Mutating a nanobody against an archaeal B3/B4 tRNA-binding domain-containing protein

The target was a B3/B4 tRNA-binding domain-containing protein from Archaea, possibly a single domain of it: MNIKINIDSKVKKQFPDLKLATVMVRSVNVEETSSHKLQVIMETVNKLRNRFTMDSIKDNSIIRAYRDFYWRLKVDPTKQRPASEALLRRIVKGLGLPSVNNVVDACNLASVETLIPIGLYDYDKVEGELTLRFAHNGEVFKPIGGKYEVLTSNQIVLSDSVKILHVYPFRDSIDTMITKNTRNVLIVSCGAPKIPKELIIEAAVKTSKYIQIFAGGFIGEVAIIE

The starting nanobody, numbered sequentially along the chain, was: QVQLQESGGGLVQTGGSLRLSCKASGRTLSDYYMAWSRQAPGKQREFVASIGSSGRLKYYSGSVKGRFTVSRDNAKETVYLQMNDLKPEDSAVYYCAASDILPDPDSDRDYDYWGRGTQVTVSS

Backbone model:
């Protein structure tokens, strides 16, 4: 059964080439990331540290596409970085990837390997249908690790019937974040204009495979939302 | 670490065809972005083709586009390069390469794992 996201007509009209991919991993076991898996992560960290400098990051075509998307939204990507670029910059600075839990760490690994921002949600906390839409001025968002934010209508959000899950493609809500009690994980591979849909799909697949390797579970079908 | 072995090279007449194979072992091929590169005597190594981990995203150098096709069969742990309408300038050692990190398109610079190569010789 494919997970469906409705792209609101206003978003579709402004960004006709915006695409997402989704996949579920069911029955995961969320725990601390094992030392063996941390070594796997460190191999990628070391390769990325050798490939990029702080100056060269902005010249990458994938990173440029997400920055250009933010400029079209009138969001400054140098102050609010797309999630995958933020992780890459941590690596290049020598900070590595944060270790949160095996599911989040698997996702962050896939995100830096593909440069595609990936959203993760506890699917059992999603209520009703998912919609990618512009925010309404004054909508309140509860980000992971941050204070409540008031959104503006130039921001794109992923929402269910009752709440905002994600400010696209920047950060996820605490309300659907992955916890030790999470069993069913929804993966959203966040595209942007000029990003080929094949890469968006590959990022979702890679994330689901890493989650299965790190945390177990059963991978569902990949769906493209376009 | 993934290990790569090319095969299928040989001597062929101008206008002919060859199919190269690259067999992966040690790790699952579906985890890797793959490329073919080649090096003729006295020349720099040059990018030929690349293929994404699912087989859907493909890139070709201008010199081979329309004549060569890259493909993969992840169940068989193998990447292929179908080379048609071969020309003497296609003569080279052909290398298979892999990366678990997204490489720049149209380039072989970001690949970490390389095979030993297979010789292709196109006679006039």
């Amino acid at each position: 059964m494919n997970i469906k996201i409705n792209i609101d007509s206003k978003v579709k009209k402004q960004f006709p080439d915006l695409k997402l991919a989704t996949v579920m991993v069911r029955s995961v076991n969320v725990e601390e990331t094992s030392s063996h898996k941390l070594q796997v992560i460190m191999e990628t960290v070391n390769k990325l540290r050798n490939r990029f400098t702080m100056d060269s990051i902005k010249d990458n075509s994938i990173i440029r596409a997400y920055r250009d998307f933010y400029w079209r939204l009138k969001v400054d990507p140098t102050k609010q970085r797309p999630a995958s670029e933020a992780l890459l910059r941590r690596i290049v600075k020598g900070l590595g990837l944060p270790s949160v839990n095996n599911v989040v760490d698997a996702c962050n690994l896939a995100s830096v390997e593909t440069l595609i921002p990936i959203g993760l949600y506890d699917y059992d906390k999603v209520e009703g249908e998912l919609t990618l839409r512009f925010a309404h001025n004054g909508e309140v968002f509860k980000p992971i690790g941050g204070k409540y934010e008031v959104l503006t209508s130039n921001q794109i959000v992923l929402s269910d019937s009752v709440k905002i899950l994600h400010v696209y493609p920047f950060r996820d809500s605490i309300d659907t974040m992955i916890t030790k009690n999470t069993r069913n994980v929804l993966i959203v591979s966040c595209g942007a204009p000029k990003i080929p849909k094949e890469l968006i799909i590959e990022a979702a697949v890679k994330t689901s495979k890493y989650i299965q390797i790190f945390a177990g579970g059963f991978i569902g079908e990949v769906a493209i939302i376009e | 670490q993934v290990q790569l072995q090319e095969s299928g090279g040989g001597l062929v007449q101008t206008g002919g065809s060859l199919r190269l194979s690259c067999k992966a072992s040690g790790r699952t091929l579906s985890d890797y972005y793959m490329a073919w590169s080649r090096q003729a005597p006295g020349k720099q190594r040059e990018f030929v083709a690349s293929i994404g981990s699912s087989g859907r995203l493909k890139y070709y150098s201008g010199s081979v586009k329309g004549r060569f096709t890259v493909s993969r069969d992840n169940a068989k742990e193998t990447v292929y390069l179908q080379m048609n309408d071969l020309k003497p300038e296609d003569s080279a050692v052909y290398y298979c390469a892999a990366s678990d990190i997204l490489p720049d398109p149209d380039s072989d610079r970001d690949y970490d794992y390389w095979g030993r190569g297979t010789q292709v010789t196109v006679s006039s």

All structures and effects here were computed rather than measured, with each effect coming from a comparison of predicted interfaces.

The first design carried D112Q in the nanobody's CDR3, and predicted affinity fell sharply against the parent, meaning the best design up to that point. The aspartate had rested against target K47 and formed a salt bridge with target R51. Glutamine gave no reliable model of the complex, so there were no new contacts to inspect. A reasonable inference is that these basic target residues favored a negative charge, which an amide cannot supply. The starting sequence remained the parent.

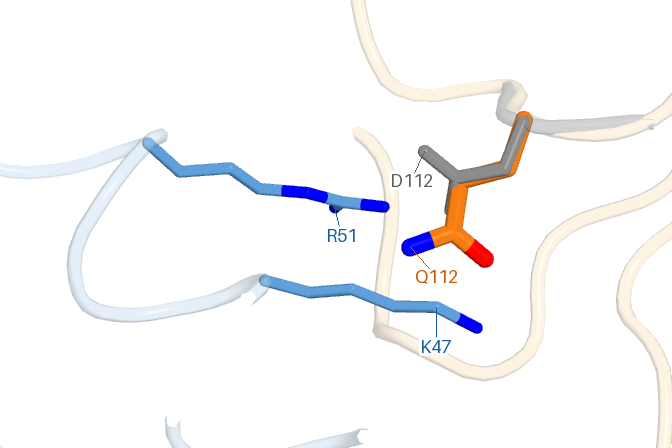
D112Q is overlaid on the parent's pose beside target K47 and R51, with the old side chain gray, the new one orange and target residues blue. Each close-up shows one of several predicted models, with close polar atoms joined by dashes; the text counts only contacts that most of the models share.

D100Y, also in CDR3, lowered predicted affinity. The parent's aspartate had mixed surroundings: it paired with target K47 and its backbone hydrogen-bonded to target K206, but it also sat near the like charge of target E113. The tyrosine design could not be placed on the target with confidence. A bulky, rigid ring may have fitted poorly among these charged side chains, though that is only a guess. D100 stayed.

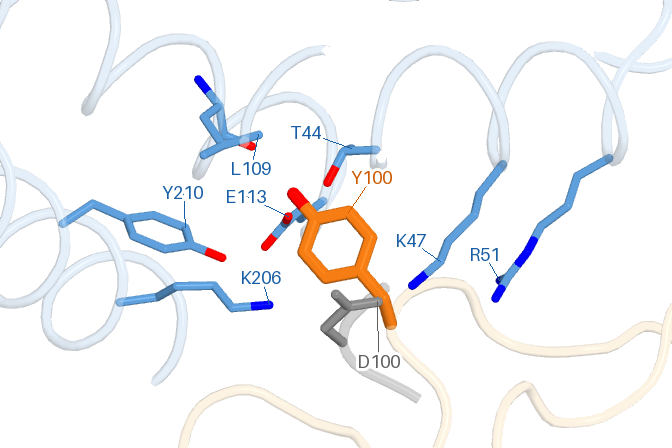
D100Y is overlaid on the parent's pose, with target residues including K47, E113 and K206.

With S54L in CDR2, predicted affinity rose sharply. Serine had made a hydrogen bond to target E202, whereas leucine lay against both E202 and its helix neighbor I201. Even a glutamate has a nonpolar stretch before its charged tip, and covering that surface along with the isoleucine was probably worth more than a hydrogen bond that water could also provide. This design became the parent.

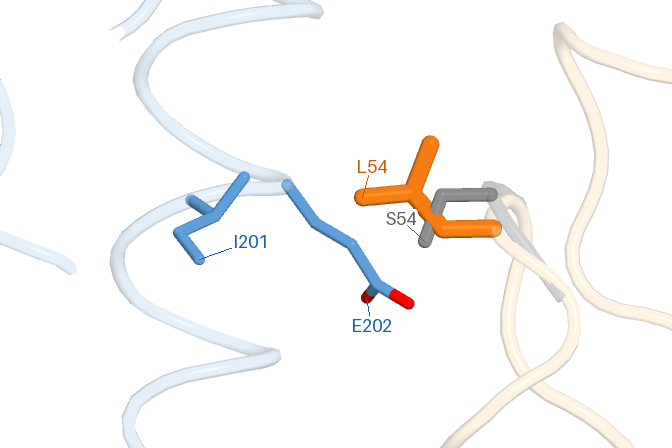
S54L is shown with target I201 and E202.

G52E, nearby in CDR2, caused a large fall in predicted affinity. Glycine had only grazed target E202, while the new glutamate pressed against it and brought the negative charges together. Binder Y33 and S53 gained hydrogen bonds to E202, but binder L54 lost its contact with target I201, and binder D31 lost a salt bridge to target K209. Repulsion and crowding probably outweighed the gains, and the glycine was kept.

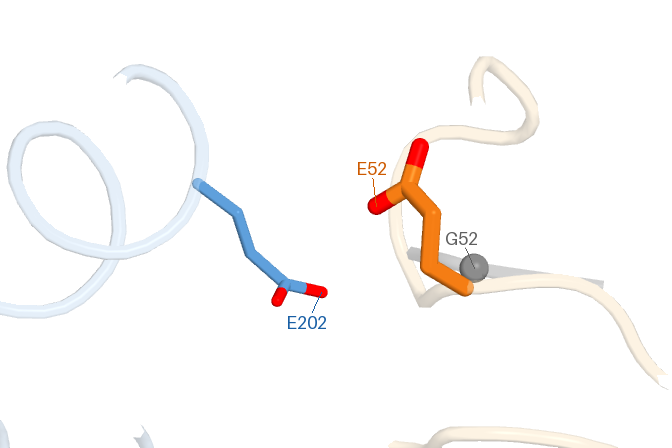
G52E is shown beside target E202.

The next design had I101L in CDR3, and its predicted affinity fell steeply. Isoleucine had nestled among target T44, K47, L48, R51 and E113, all in helices. Leucine kept these contacts except for T44. Elsewhere, binder S30 and D31 let go of target K209, although the CDR2 leucines picked up some packing. Leucine is the same size as isoleucine but branches one carbon farther out, so the result suggested a site sensitive to shape. The mutation was dropped.

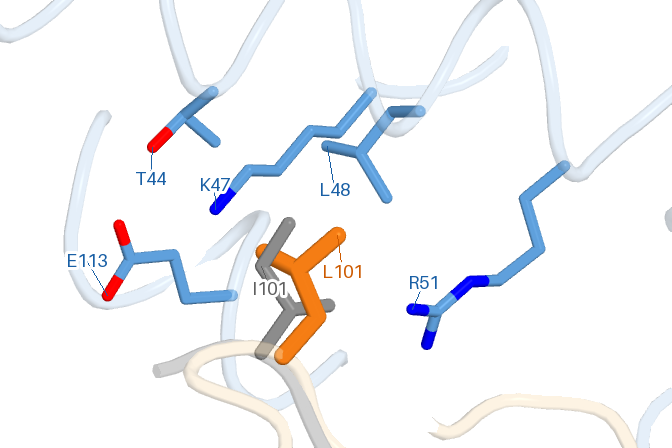
I101L is shown among target T44, K47, L48, R51 and E113.

L102G, one residue along, sent predicted affinity far below the parent's. The main-chain hydrogen bond between this position and target E113 survived, but the leucine's packing against target T114 disappeared, as did the bond from binder S30 to target K209. Extra CDR2 contacts did not compensate. The side chain itself seemed to matter, and glycine's flexibility may also have loosened the loop. L102 was retained.

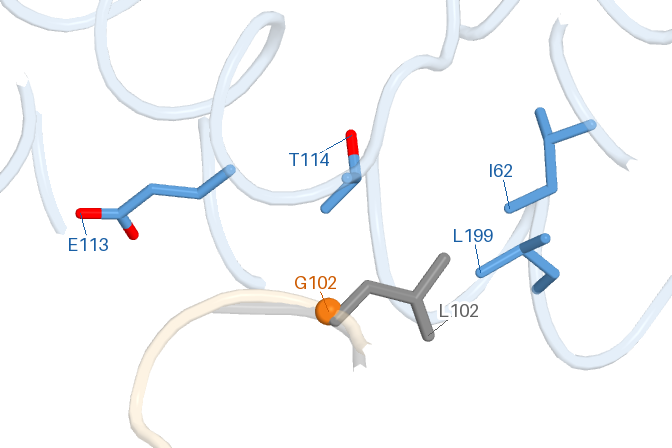
L102G is shown with target I62, E113, T114 and L199.

R56N in CDR2 left predicted affinity about where it was. Arginine had leaned on target E198 without forming a salt bridge, and the shorter asparagine hardly reached it. Binder L54 meanwhile gained contact with target V205. Either the arginine contributed little or the changes offset each other, and the parent kept R56.

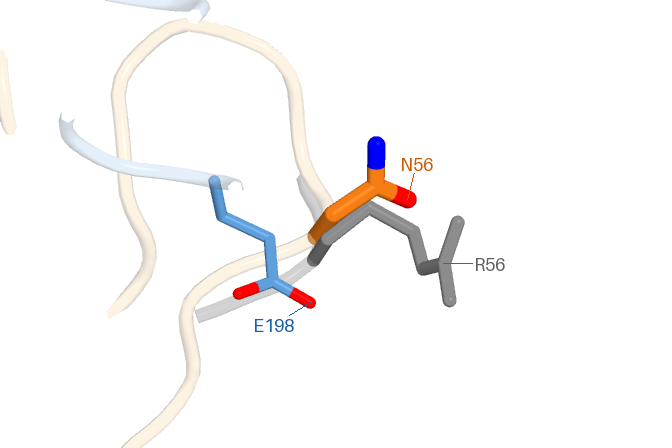
R56N is shown next to target E198.

For I101V in CDR3, predicted affinity dropped a long way. Valine still touched target L48, R51 and E113, but no longer T44 or K47. It branches at the same point as isoleucine and is one carbon smaller. Taken with the leucine design, this suggested that the site needed both isoleucine's branching and its reach. The parent was unchanged.

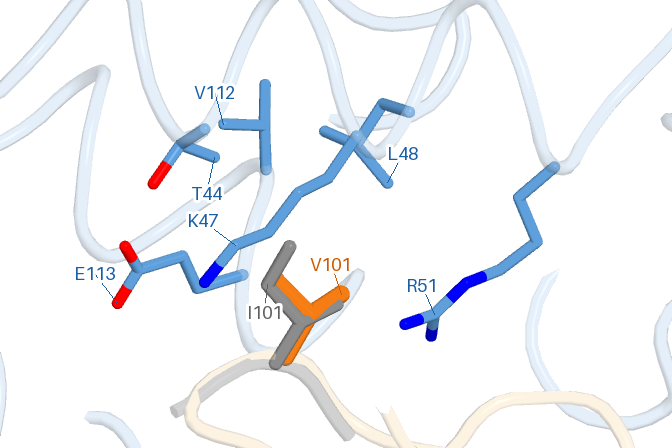
I101V is shown with target T44, K47, L48, R51, V112 and E113.

Y33F in CDR1 made no real difference to predicted affinity. Tyrosine had only brushed target E113, T114, E202 and K206, and phenylalanine remained in faint contact with E202 and K206. Binder S53 and L54 gained hydrogen bonds to E202, while binder S30 lost its bond to target K209. The tyrosine hydroxyl appeared dispensable, but removing it brought no advantage, so Y33 stayed.

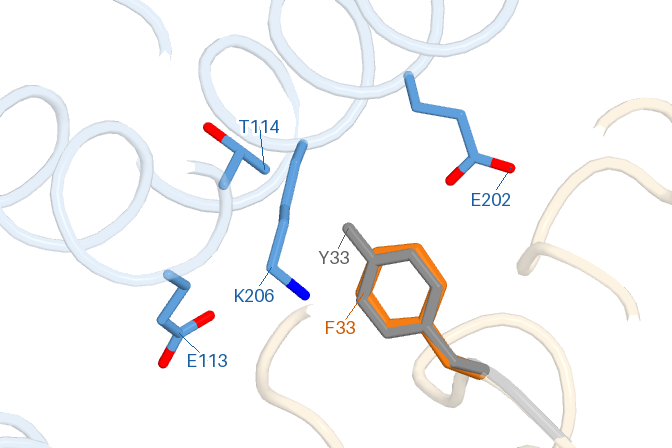
Y33F is shown near target E113, T114, E202 and K206.

When D100R was made in CDR3, predicted affinity held roughly steady. The charge reversal removed both the salt bridge to target K47 and the repulsion from target E113. Arginine instead formed salt bridges with target E43 and E113, and hydrogen bonds with target T44 and the backbone of V40. The backbone bond to target K206 persisted, while binder D31 lost its pairing with target K209. With both charges on offer, this patch could apparently accommodate either aspartate or arginine more easily than tyrosine. The added polar contacts brought no net gain, perhaps because of the cost of dehydrating and ordering a long side chain. D100 was kept.

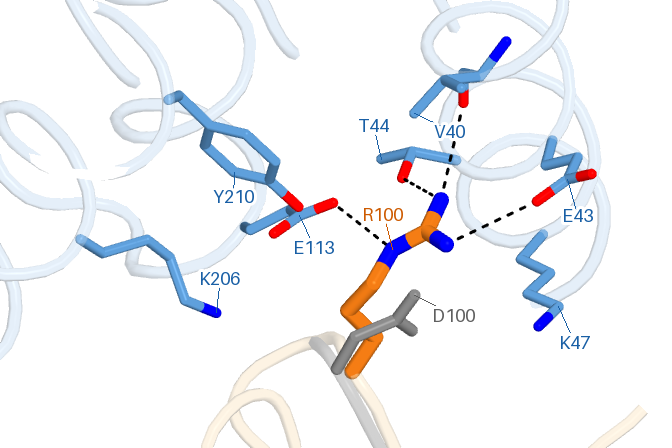
D100R is shown with target residues including V40, E43, T44, K47, E113 and K206.

I101K in CDR3 cut predicted affinity severely. Where isoleucine had fitted against target L48 and its neighbors, lysine yielded no trustworthy binding pose. Contacts therefore could not explain the result, but a positive charge would plausibly be unwelcome in a packing site flanked by target K47 and R51. The design was set aside.

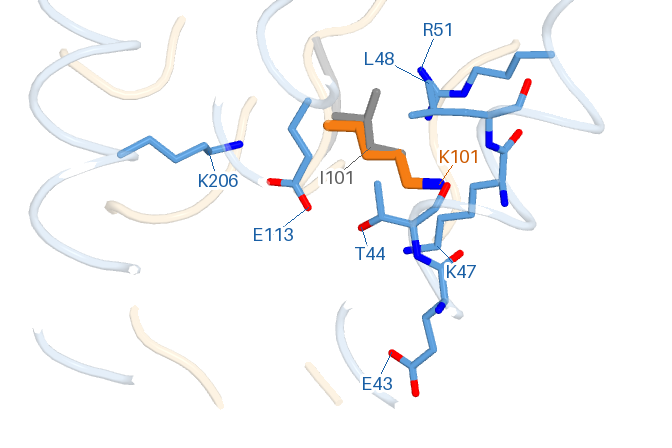
I101K is overlaid on the parent's pose, with target residues including T44, K47, L48, R51 and E113.

S53L in CDR2 produced a large rise in predicted affinity. Serine had hydrogen-bonded to target E202 through its backbone, so leucine could keep that bond while adding side-chain packing against the same residue. As at position 54, the likely benefit was more nonpolar coverage of this target helix. The design, now carrying both L53 and L54, became the parent.

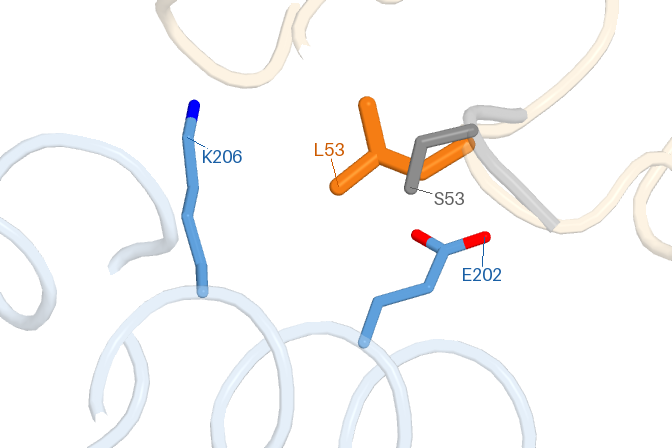
S53L is shown with target E202 and K206.

L53R, at the same position, brought predicted affinity down sharply from the new parent. Arginine preserved the backbone bond and packing with target E202 and also reached target K206. However, it formed no salt bridge with E202, and its charge ended up near target K206 and K209. Binder S30 lost its bond to K209, while binder Y33 and L54 gained bonds to target E202 and E198, respectively. Repulsion from the lysines was the likeliest cause, a reminder to check an acidic residue's neighbors before offering it a positive partner. L53 stayed.

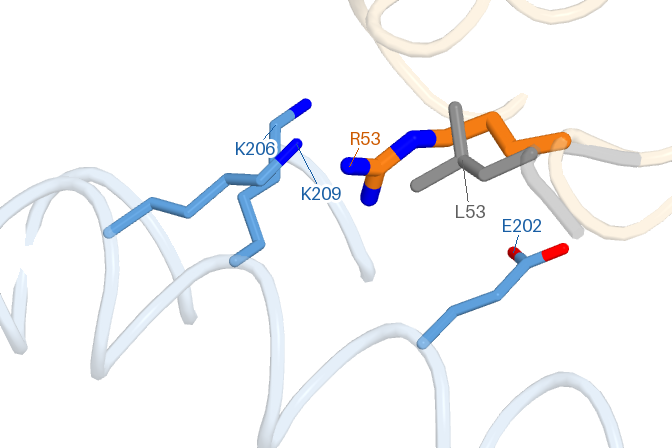
L53R is shown with target E202, K206 and K209.

With I101N in CDR3, predicted affinity fell. Of isoleucine's contacts, the small polar asparagine kept only target L48. Binder S99, D110 and D112 also lost their polar bonds to target R51, which paired with binder D104 instead. This hinted that isoleucine helped hold R51 where the rest of the loop could engage it. The contacts did not clearly explain why the fall was milder than with leucine or valine. The mutation was not carried forward.

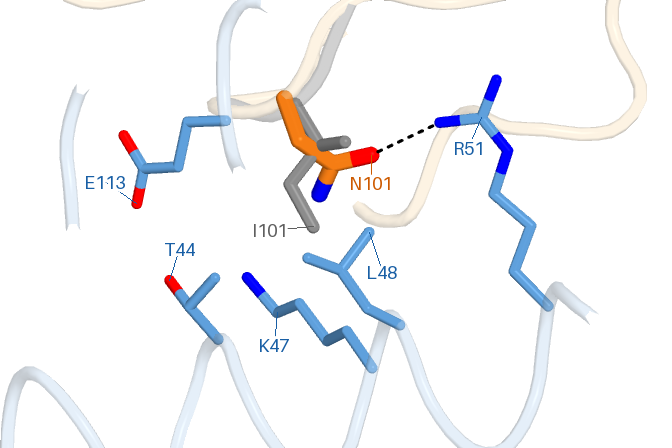
I101N is shown among target T44, K47, L48, R51 and E113.

D104Y, farther along CDR3, left predicted affinity essentially unchanged. The aspartate's hydrogen bond to N60, in a target loop, was lost, and tyrosine found no lasting contact of its own. A backbone bond from binder L102 to target R51 also disappeared. Neither bond seemed to carry much weight, and the parent kept D104.

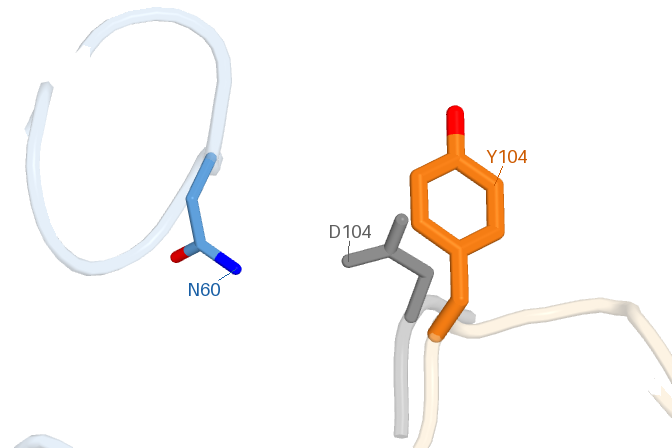
D104Y is shown beside target N60.

I101H in CDR3 led to a steep fall in predicted affinity. Histidine lay against target K47, L48, R51 and E113 and hydrogen-bonded to R51, but it missed T44. As with asparagine, binder S99, D110 and D112 lost their bonds to R51. The flat polar ring apparently gained its own bond at the expense of a more valuable network, and isoleucine was retained.

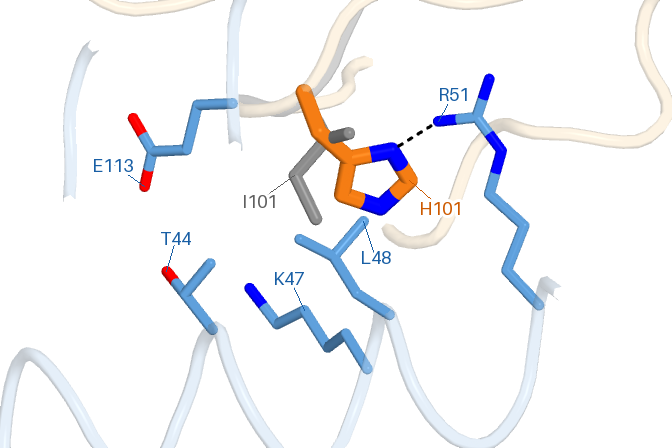
I101H is shown among target T44, K47, L48, R51 and E113.

The best design overall combined S53L and S54L, with a confidently modelled interface and a predicted affinity far above the start: QVQLQESGGGLVQTGGSLRLSCKASGRTLSDYYMAWSRQAPGKQREFVASIGLLGRLKYYSGSVKGRFTVSRDNAKETVYLQMNDLKPEDSAVYYCAASDILPDPDSDRDYDYWGRGTQVTVSS

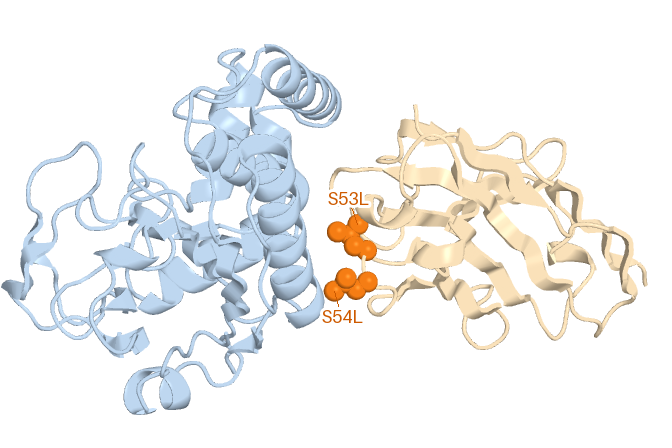
The whole final complex is shown with the target pale blue, the binder pale orange and the side chains from S53L and S54L as orange spheres.

For this target, the predictions favored a CDR3 built around isoleucine at 101, fitted against target T44, K47, L48, R51 and E113. Leucine, valine, lysine, asparagine and histidine all lowered predicted affinity there, and every replacement that could be placed reliably lost T44. The predictions also favored a hydrophobic side chain at binder 102, where leucine covered target T114, and an acid at binder 112 facing target K47 and R51, although each of those conclusions rested on a single mutation. The gains came from CDR2, where leucines at 53 and 54 each improved on serine, apparently by packing against the target helix around I201 and E202.

Binder positions 33, 56 and 104 tolerated the mutations tried, and 100 accepted either charge but not tyrosine. The changes to avoid, by these predictions, were reshaping I101, stripping the side chain from 102, disturbing the polar network around target R51, and putting like charges together, as with glutamate at binder 52 beside target E202 or arginine at binder 53 beside target K206 and K209.